Fitting a nanobody to the bacterial UPF0250 protein DSM104440_03682

The site on our target, the bacterial UPF0250 protein DSM104440_03682, poses a problem of mixed chemistry. Its helices, strands and loops place aromatic and aliphatic side chains beside charged and polar ones, so a binder has to cover greasy surface without stranding polar groups away from water. Every binding outcome here rests on the evaluation of predicted structures, so structures and outcomes alike are computed, not measured.

Target sequence: MQSPPDPSQSPLQFPTVFPIKVMGRREDGFAQVVSEITLKHAPDFHPETIEMRSSKNGRYISFTVTINAKSREQLDALYSELSKHPMVLMVL

Starting nanobody: QLQLVESGGGLVQAGGSMRLSCAASGTIDDYLMGWHRQAPGKQRELVAKIGNWKAEYDDSVKGRFTISRDNTKNTVYLQMNSLKVEDTAVYYCAAATVFDGDWPYWGQGTQVTVSS

Predicted structure:
Amino acid sequence: MQSPPDPSQSPLQFPTVFPIKVMGRREDGFAQVVSEITLKHAPDFHPETIEMRSSKNGRYISFTVTINAKSREQLDALYSELSKHPMVLMVL
Amino acid sequence: QLQLVESGGGLVQAGGSMRLSCAASGTIDDYLMGWHRQAPGKQRELVAKIGNWKAEYDDSVKGRFTISRDNTKNTVYLQMNSLKVEDTAVYYCAAATVFDGDWPYWGQGTQVTVSS
Repeated sequence: MQSPPDPSQSPLQFPTVFPIKVMGRREDGFAQVVSEITLKHAPDFHPETIEMRSSKNGRYISFTVTINAKSREQLDALYSELSKHPMVLMVL
Repeated sequence: QLQLVESGGGLVQAGGSMRLSCAASGTIDDYLMGWHRQAPGKQRELVAKIGNWKAEYDDSVKGRFTISRDNTKNTVYLQMNSLKVEDTAVYYCAAATVFDGDWPYWGQGTQVTVSS
């Protein structure tokens, strides 16, 4: 959900269960980085709930982290830190 | 494969507003969505892109254009305000699932013409 006004979208109400897909190249430590950044911003996140998918050729990997999002500010901060990390190519 | 169809283009006077829509043939939840444009004789350029949380804009349209998405309707929008003659272009909806700079899915485009 984008925070700017969107006349076709309902306002997001917090707290809410919010899945975030984080994509990057297959590299050692990527899952740990995603988990650590997520825990920093969402301490109640359960790392055992991470879902993982790989591309057909195995060169790319995505993780879905699902958090109990408590505010727009929390999501903004989490997305920003994930997006800046060198291992991360895209955050949905 | 995902198919994208743009609508809402047309003729508008400078200073006016227009809203483009992009209907997808399937679920867009896992796609980065974007609007690109191509003016005559120019290279296609990214105008705006949006994930499930944040949007990013080309500097030339910041404050005037707003990208949004409605995943329940599999639709992406571009609200264009304060239009200028230089915004005249064919506007294309695009989608990506792998981040290496490629946009593998494109619509056929919709013409936007801004008259002075």

Numbering runs sequentially along each chain, not by an antibody scheme. At the start, binder D30 in CDR1 forms a salt bridge with target K21, and binder L32 rests on target M90. In CDR2, W53 lies against target L12, F18, R72, L75, D76 and Y79 and hydrogen-bonds to D76. Framework R69 makes a backbone hydrogen bond with target Q9, and F99 in CDR3 meets target L89. Each design is built on, and compared with, the best so far, which we call the parent sequence. Replacements are always in the binder.

1. Our model suggests that Y31H with K54F has little effect on recognition of the target. Position 31 in CDR1 still only grazes target L92. In CDR2, the phenylalanine trades lysine's faint contact with target S83 for packing against Q2, P4, D76 and Y79. The pose shifts, bringing binder V98 onto target M90 while binder W53 stops packing against D76. More contacts need not make a better design, and the parent sequence stays.

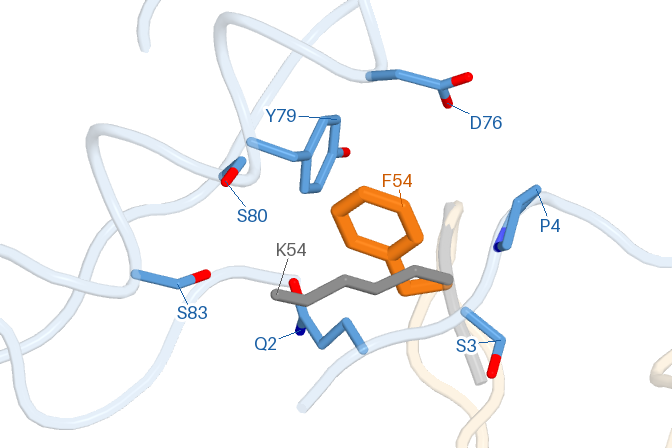
K54F near target Q2, P4, D76 and Y79, with the old side chain gray, the new one orange and target residues blue. Dashes in these pictures mark polar contacts in a single prediction; a bond that most other predictions lack is treated as absent in the text.

2. The predicted binding outcome for N52D with F99D, relative to the parent sequence, is a large loss. N52 in CDR2 lightly touches target F18 and L92, and F99 covers target L89, but the variant has no reliable pose. Carboxylates may be costly beside such nonpolar groups.

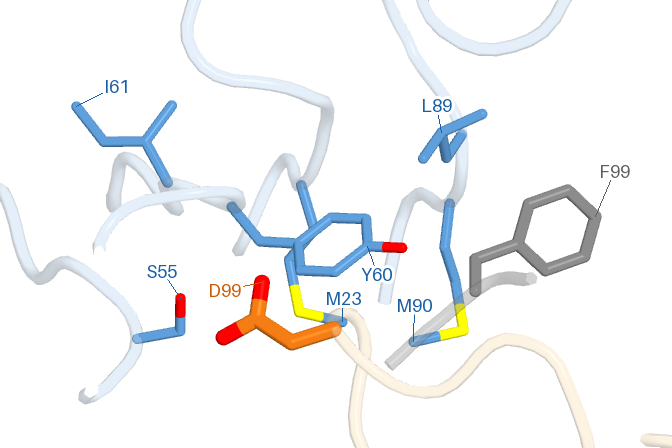
F99D, laid onto the earlier pose, near target M23, Y60 and L89.

3. The thing to know about N52V is that it is predicted to weaken the interaction greatly. This replacement alone leaves the binder without a convincing placement. The asparagine's marginal contacts do not explain that; perhaps it supports the shape of CDR2.

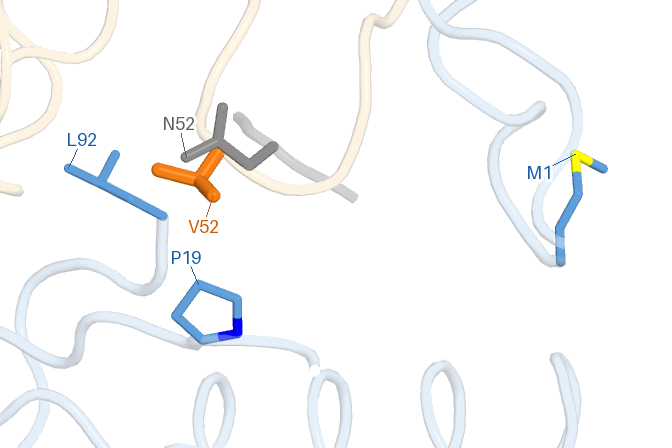
N52V near target M1, P19 and L92.

4. Here's my read on K54S with V98Y: probably a loss in predicted affinity. The lysine only brushes target S83, and V98 in CDR3 brushes target Y60 and M90. With no dependable pose for the variant, neither replacement can be singled out.

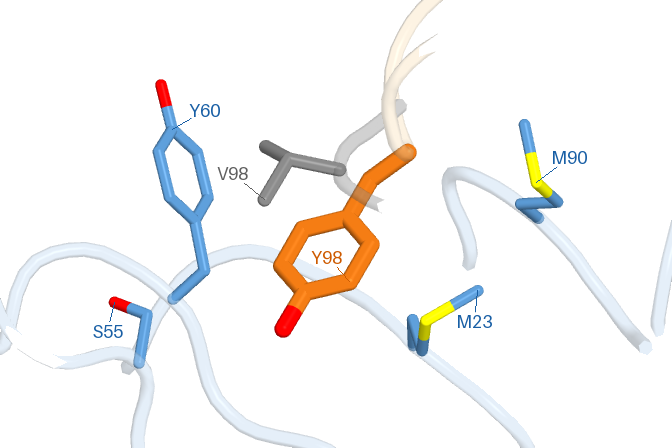
V98Y near target M23, Y60 and M90.

5. Assuming the binder acquires L32M and G51N, the complex is expected to be about as stable as before. Methionine keeps leucine's contact with target M90. In CDR2, where glycine scarcely reaches target L92, asparagine lies against Y79, V91 and L92 and hydrogen-bonds to the V91 backbone. Desolvating the amide may offset that bond. The pair is not carried forward.

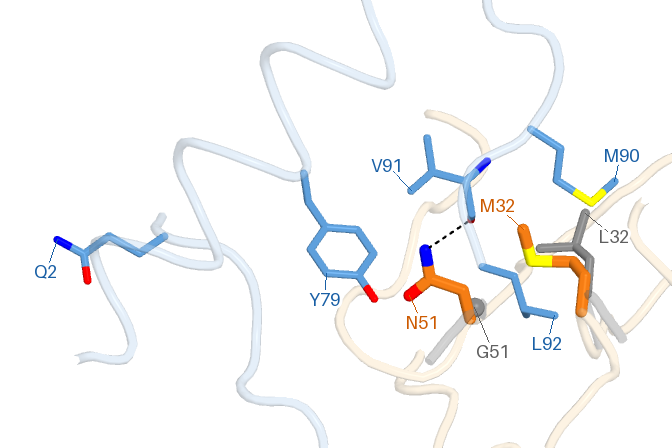
G51N and L32M beside target Y79, M90, V91 and L92.

6. Our model suggests that I50V with N52D severely hinders recognition. I50 in CDR2 has no steady target contact to lose, yet no trustworthy pose emerges. This fits the sensitivity of position 52 in design 3, though I50V may contribute.

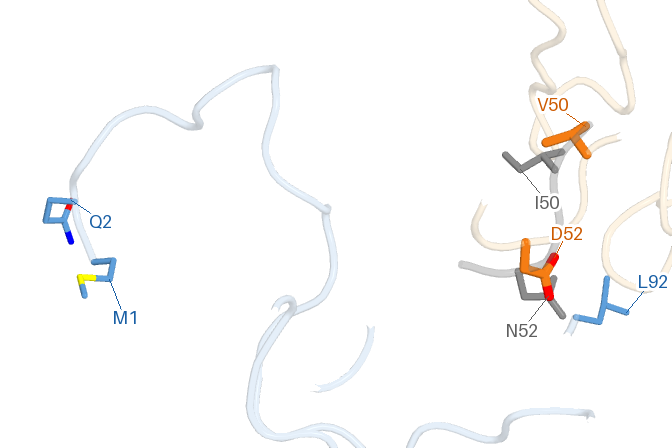
N52D and I50V with target M1, Q2 and L92.

7. For Y31W with G51T, the computed binding outcome is a heavy loss. Both original residues just skim target L92, and the variant cannot be placed with confidence. Both replacements add bulk, but position 51 accepts asparagine in design 5, so added size there is an incomplete explanation.

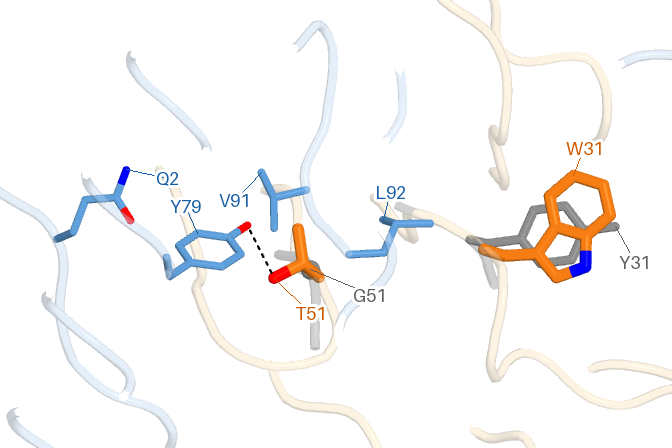
G51T and Y31W with target Y79, V91 and L92.

8. The thing to know about W53T with A55L is that the pair sharply weakens the modelled interaction. No reliable pose remains. A55 in CDR2 has no lasting target contact, whereas W53 touches six target residues. Threonine cannot cover an indole's area, which is the likelier cause.

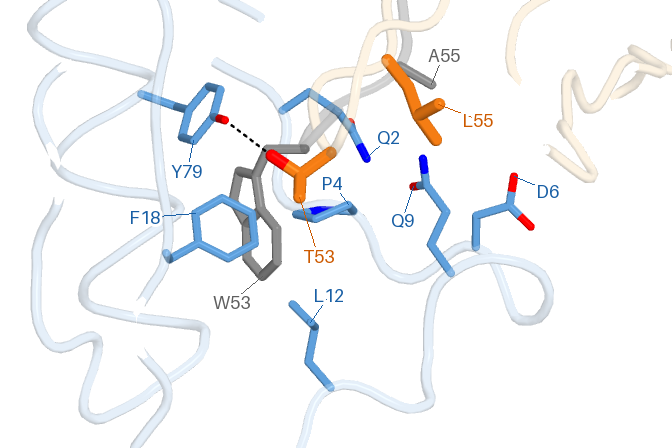
W53T and A55L near target L12, F18 and Y79.

9. My read on N52E with W53N is probably a large drop in predicted affinity. A charge arrives beside target F18 and L92, and a small amide replaces the ring that spans target L12, F18, L75 and Y79. Either could explain why no clear pose is found.

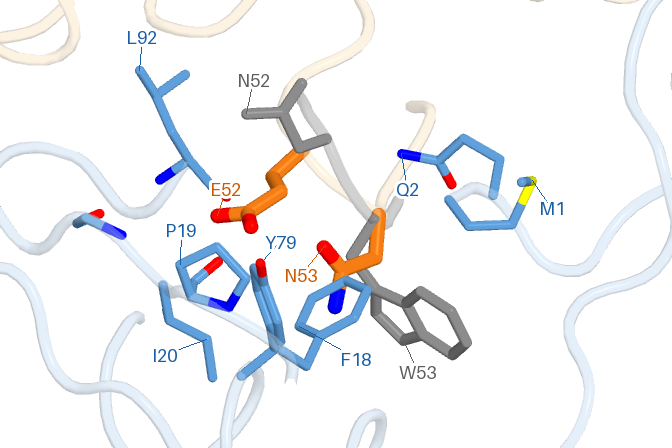
W53N and N52E, laid onto the earlier pose, near target F18, Y79 and L92.

10. If the binder acquires L32M and F99L, the complex is predicted to be more stable. The longer, flexible methionine reaches target L92 as well as M90, while position 99 moves from target L89 to S54. Binder W53 loses its packing against target D76. Credit cannot be divided, and both replacements enter the parent sequence.

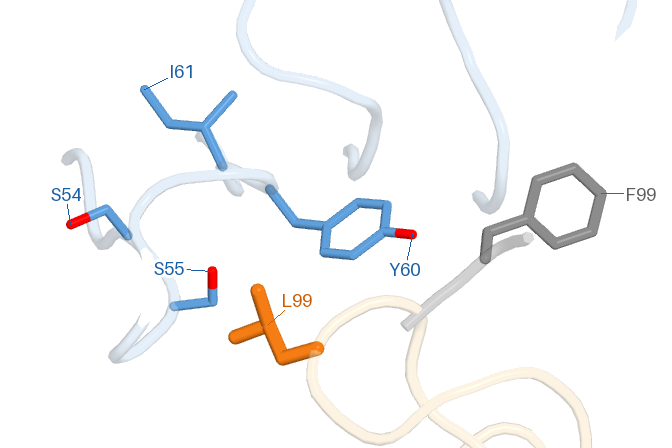
F99L, with the old binder laid onto the new pose, near target S54, S55 and Y60.

11. Our model suggests that A96S with T97V hinders recognition. Both original CDR3 residues graze target M90; serine still does, but valine makes no steady contact. The pose shifts, and a new hydrogen bond from binder K54 to target S83 apparently does not compensate.

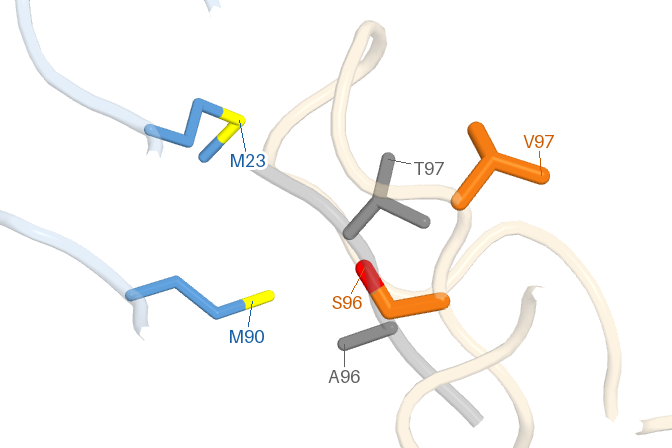
A96S and T97V near target M23 and M90.

12. The predicted binding outcome for Y31I with L99E is a gain. Isoleucine, like tyrosine, hardly touches target L92. Position 99 leaves target S54 to lie against S55 and hydrogen-bond to the K56 backbone, a plausible role for a carboxylate beside a polar loop. The pose shifts, and binder W53 picks up target P7. Both replacements are kept.

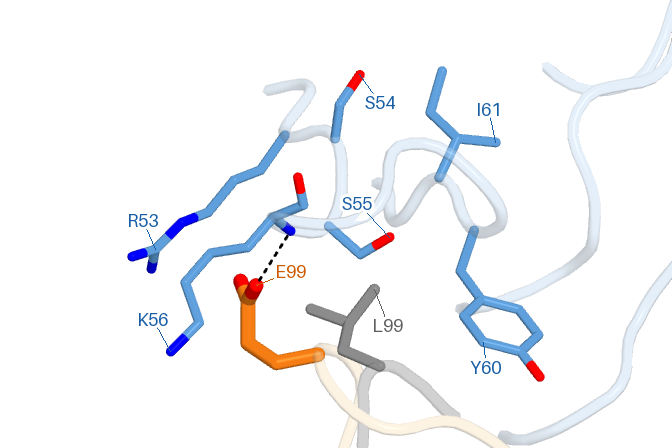
L99E beside target S54, S55 and K56.

13. The thing to know about W53R is that it is expected to weaken the interaction drastically. Tryptophan's broad packing and its hydrogen bond to target D76 give way to no credible pose. Arginine can also donate hydrogen bonds, but its charge probably suits neither the nonpolar residues here nor target R72.

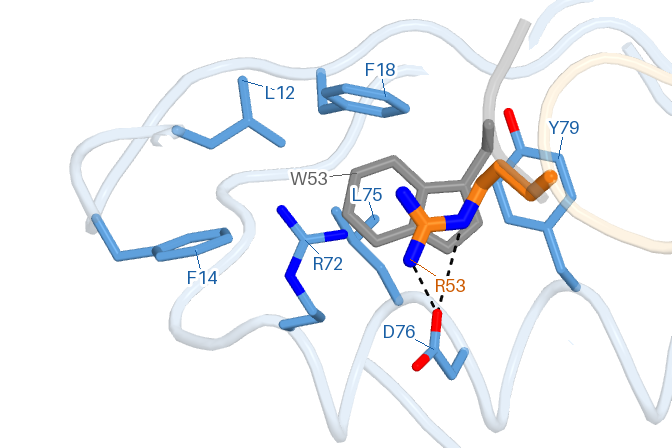
W53R among target L12, F18, R72, L75, D76 and Y79.

14. Here's my read on I31T with E99Y: probably no real difference in computed affinity. Position 31 still skims target L92. Tyrosine gives up glutamate's contacts to lie against target R53, binder V98 gains target K21 and L92, and binder W53 loses target P7. These exchanges may cancel, and the parent sequence stands.

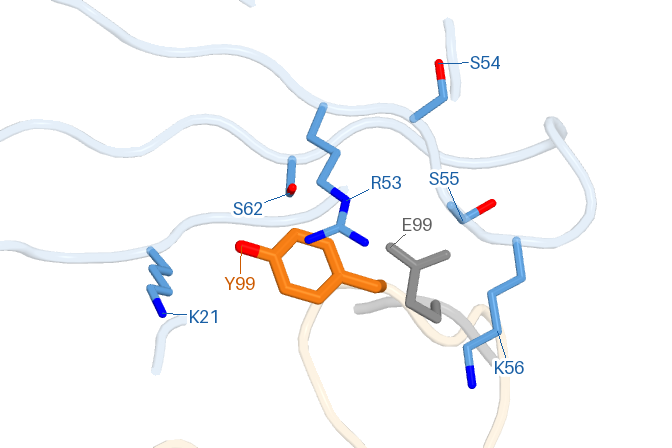
E99Y near target R53, S55 and K56.

15. Assuming the binder acquires M32I and D102M, the modelled complex will be far less stable. No secure pose is found. Branched isoleucine may fit target M90 and L92 less well than methionine, but CDR3 also loses a charge at the edge of target Y60, so the cause stays open.

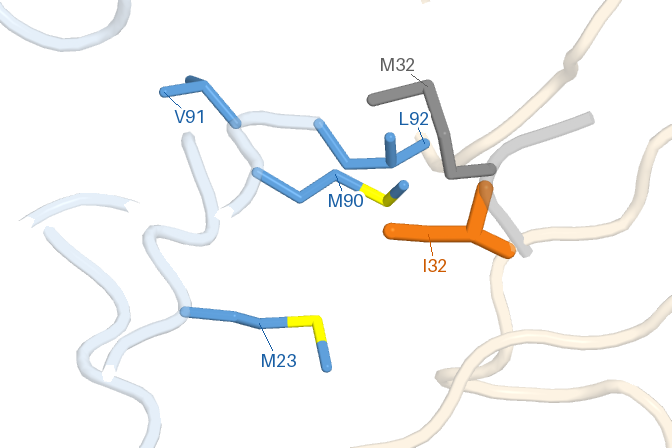
M32I near target M23, M90 and L92.

16. Our model suggests that W53Y with E99L hinders recognition. In a shifted pose, tyrosine keeps much of tryptophan's packing and hydrogen-bonds to target R72 and D76. Leucine lies along target R53, S54 and S55 but cannot make glutamate's bond to K56. The smaller ring, the missing bond or both may be responsible.

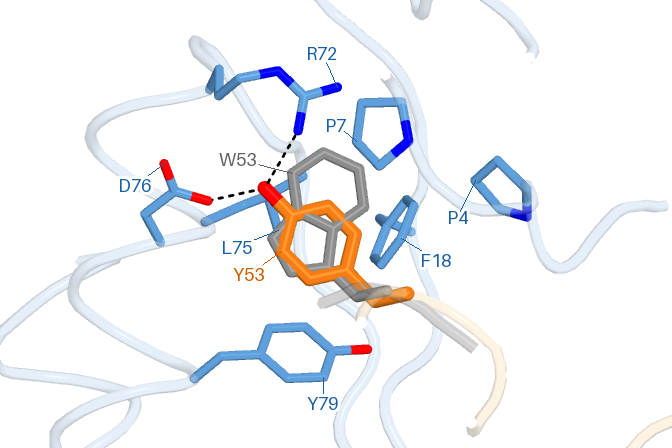
W53Y among target F18, R72, L75, D76 and Y79.

17. Against the parent sequence, the predicted outcome for I31Y is a loss. Either residue only grazes target L92, but the pose shifts, and binder N52, W53 and V98 lose their packing against target L92, P7 and S62, respectively. This reversal isolates a benefit of isoleucine, apparently an indirect one on how the binder sits.

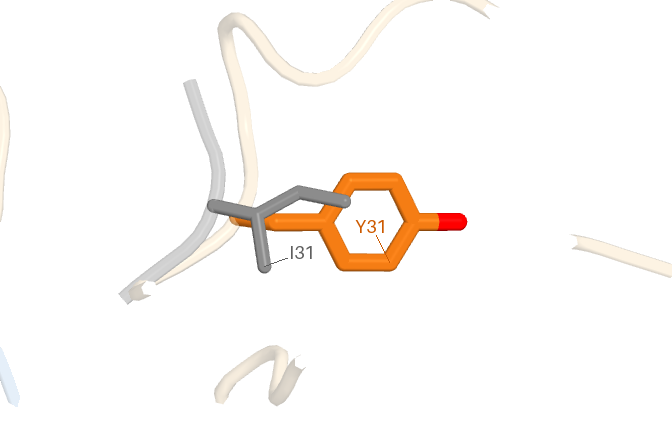
I31Y, with no target residue close enough to be drawn.

18. The thing to know about K54L is that it strengthens the predicted interaction. Lysine makes only glancing contact with target D76, whereas leucine settles against target Y79, although binder W53 loses target P7. Covering the aromatic ring with a nonpolar side chain plausibly explains the gain. K54L joins the parent sequence.

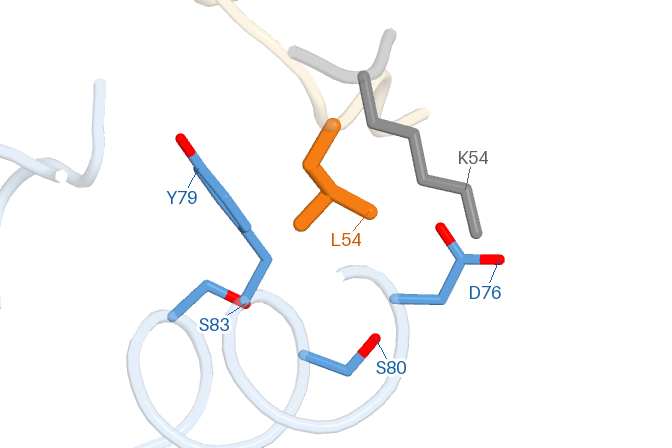
K54L beside target D76, Y79, S80 and S83.

19. My read on N52Y with W53K is probably a steep fall in modelled affinity. The binder adopts a different pose. Position 52 keeps target L92 but trades P4 for packing and a hydrogen bond with K21. Lysine retains only target F18 of tryptophan's many partners, probably the greater cost.

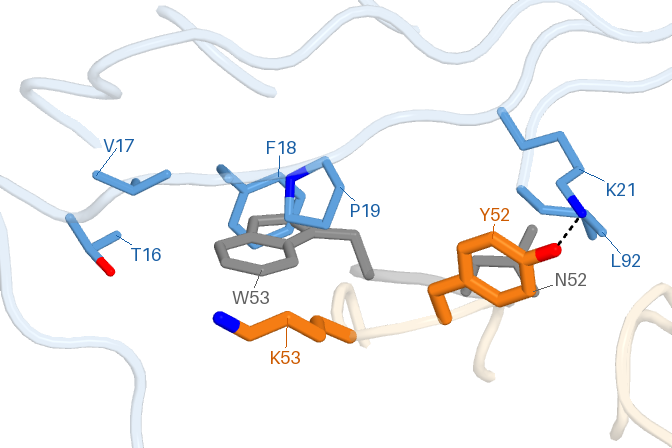
W53K and N52Y, with the old binder laid onto the new pose, near target F18, K21 and L92.

The best overall is design 18, which carries Y31I, L32M, K54L and F99E relative to the start. It is predicted to bind far better than the starting nanobody, and its interface is modelled with confidence.

Final sequence: QLQLVESGGGLVQAGGSMRLSCAASGTIDDIMMGWHRQAPGKQRELVAKIGNWLAEYDDSVKGRFTISRDNTKNTVYLQMNSLKVEDTAVYYCAAATVEDGDWPYWGQGTQVTVSS

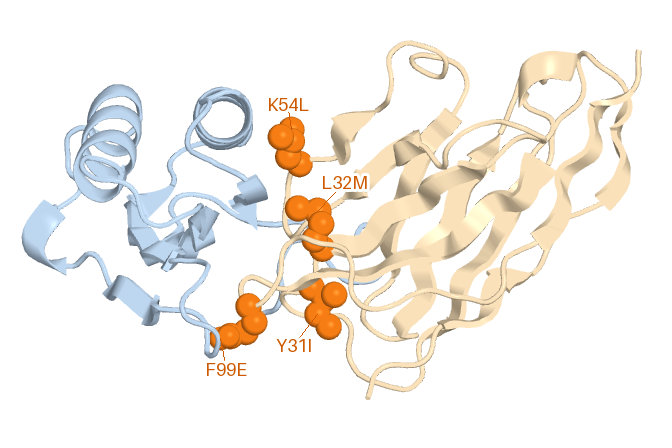
The final complex, with the target pale blue, the binder pale orange and side chains that differ from the start as orange spheres.

Above all, the predictions favor tryptophan at binder position 53, covering target L12, F18, R72, L75 and Y79 and hydrogen-bonding to D76. They favor flanking it with asparagine at 52, against target P4 and L92, and nonpolar leucine at 54, against target Y79. In CDR1 they prefer flexible methionine at 32, over target M90 and L92, and isoleucine rather than tyrosine at 31. Binder D30 keeps its salt bridge with target K21, though no design tests it.

In CDR3, V98 meets target M23 and S62, D102 hydrogen-bonds to target Y60, and E99 bonds to the target K56 backbone, although position 99 seems to tolerate other chemistry. The evidence for these three, as for position 32, comes only from paired replacements. The predictions argue against replacing binder N52, against small or charged residues at 53, and against assuming that an added contact improves the whole interface.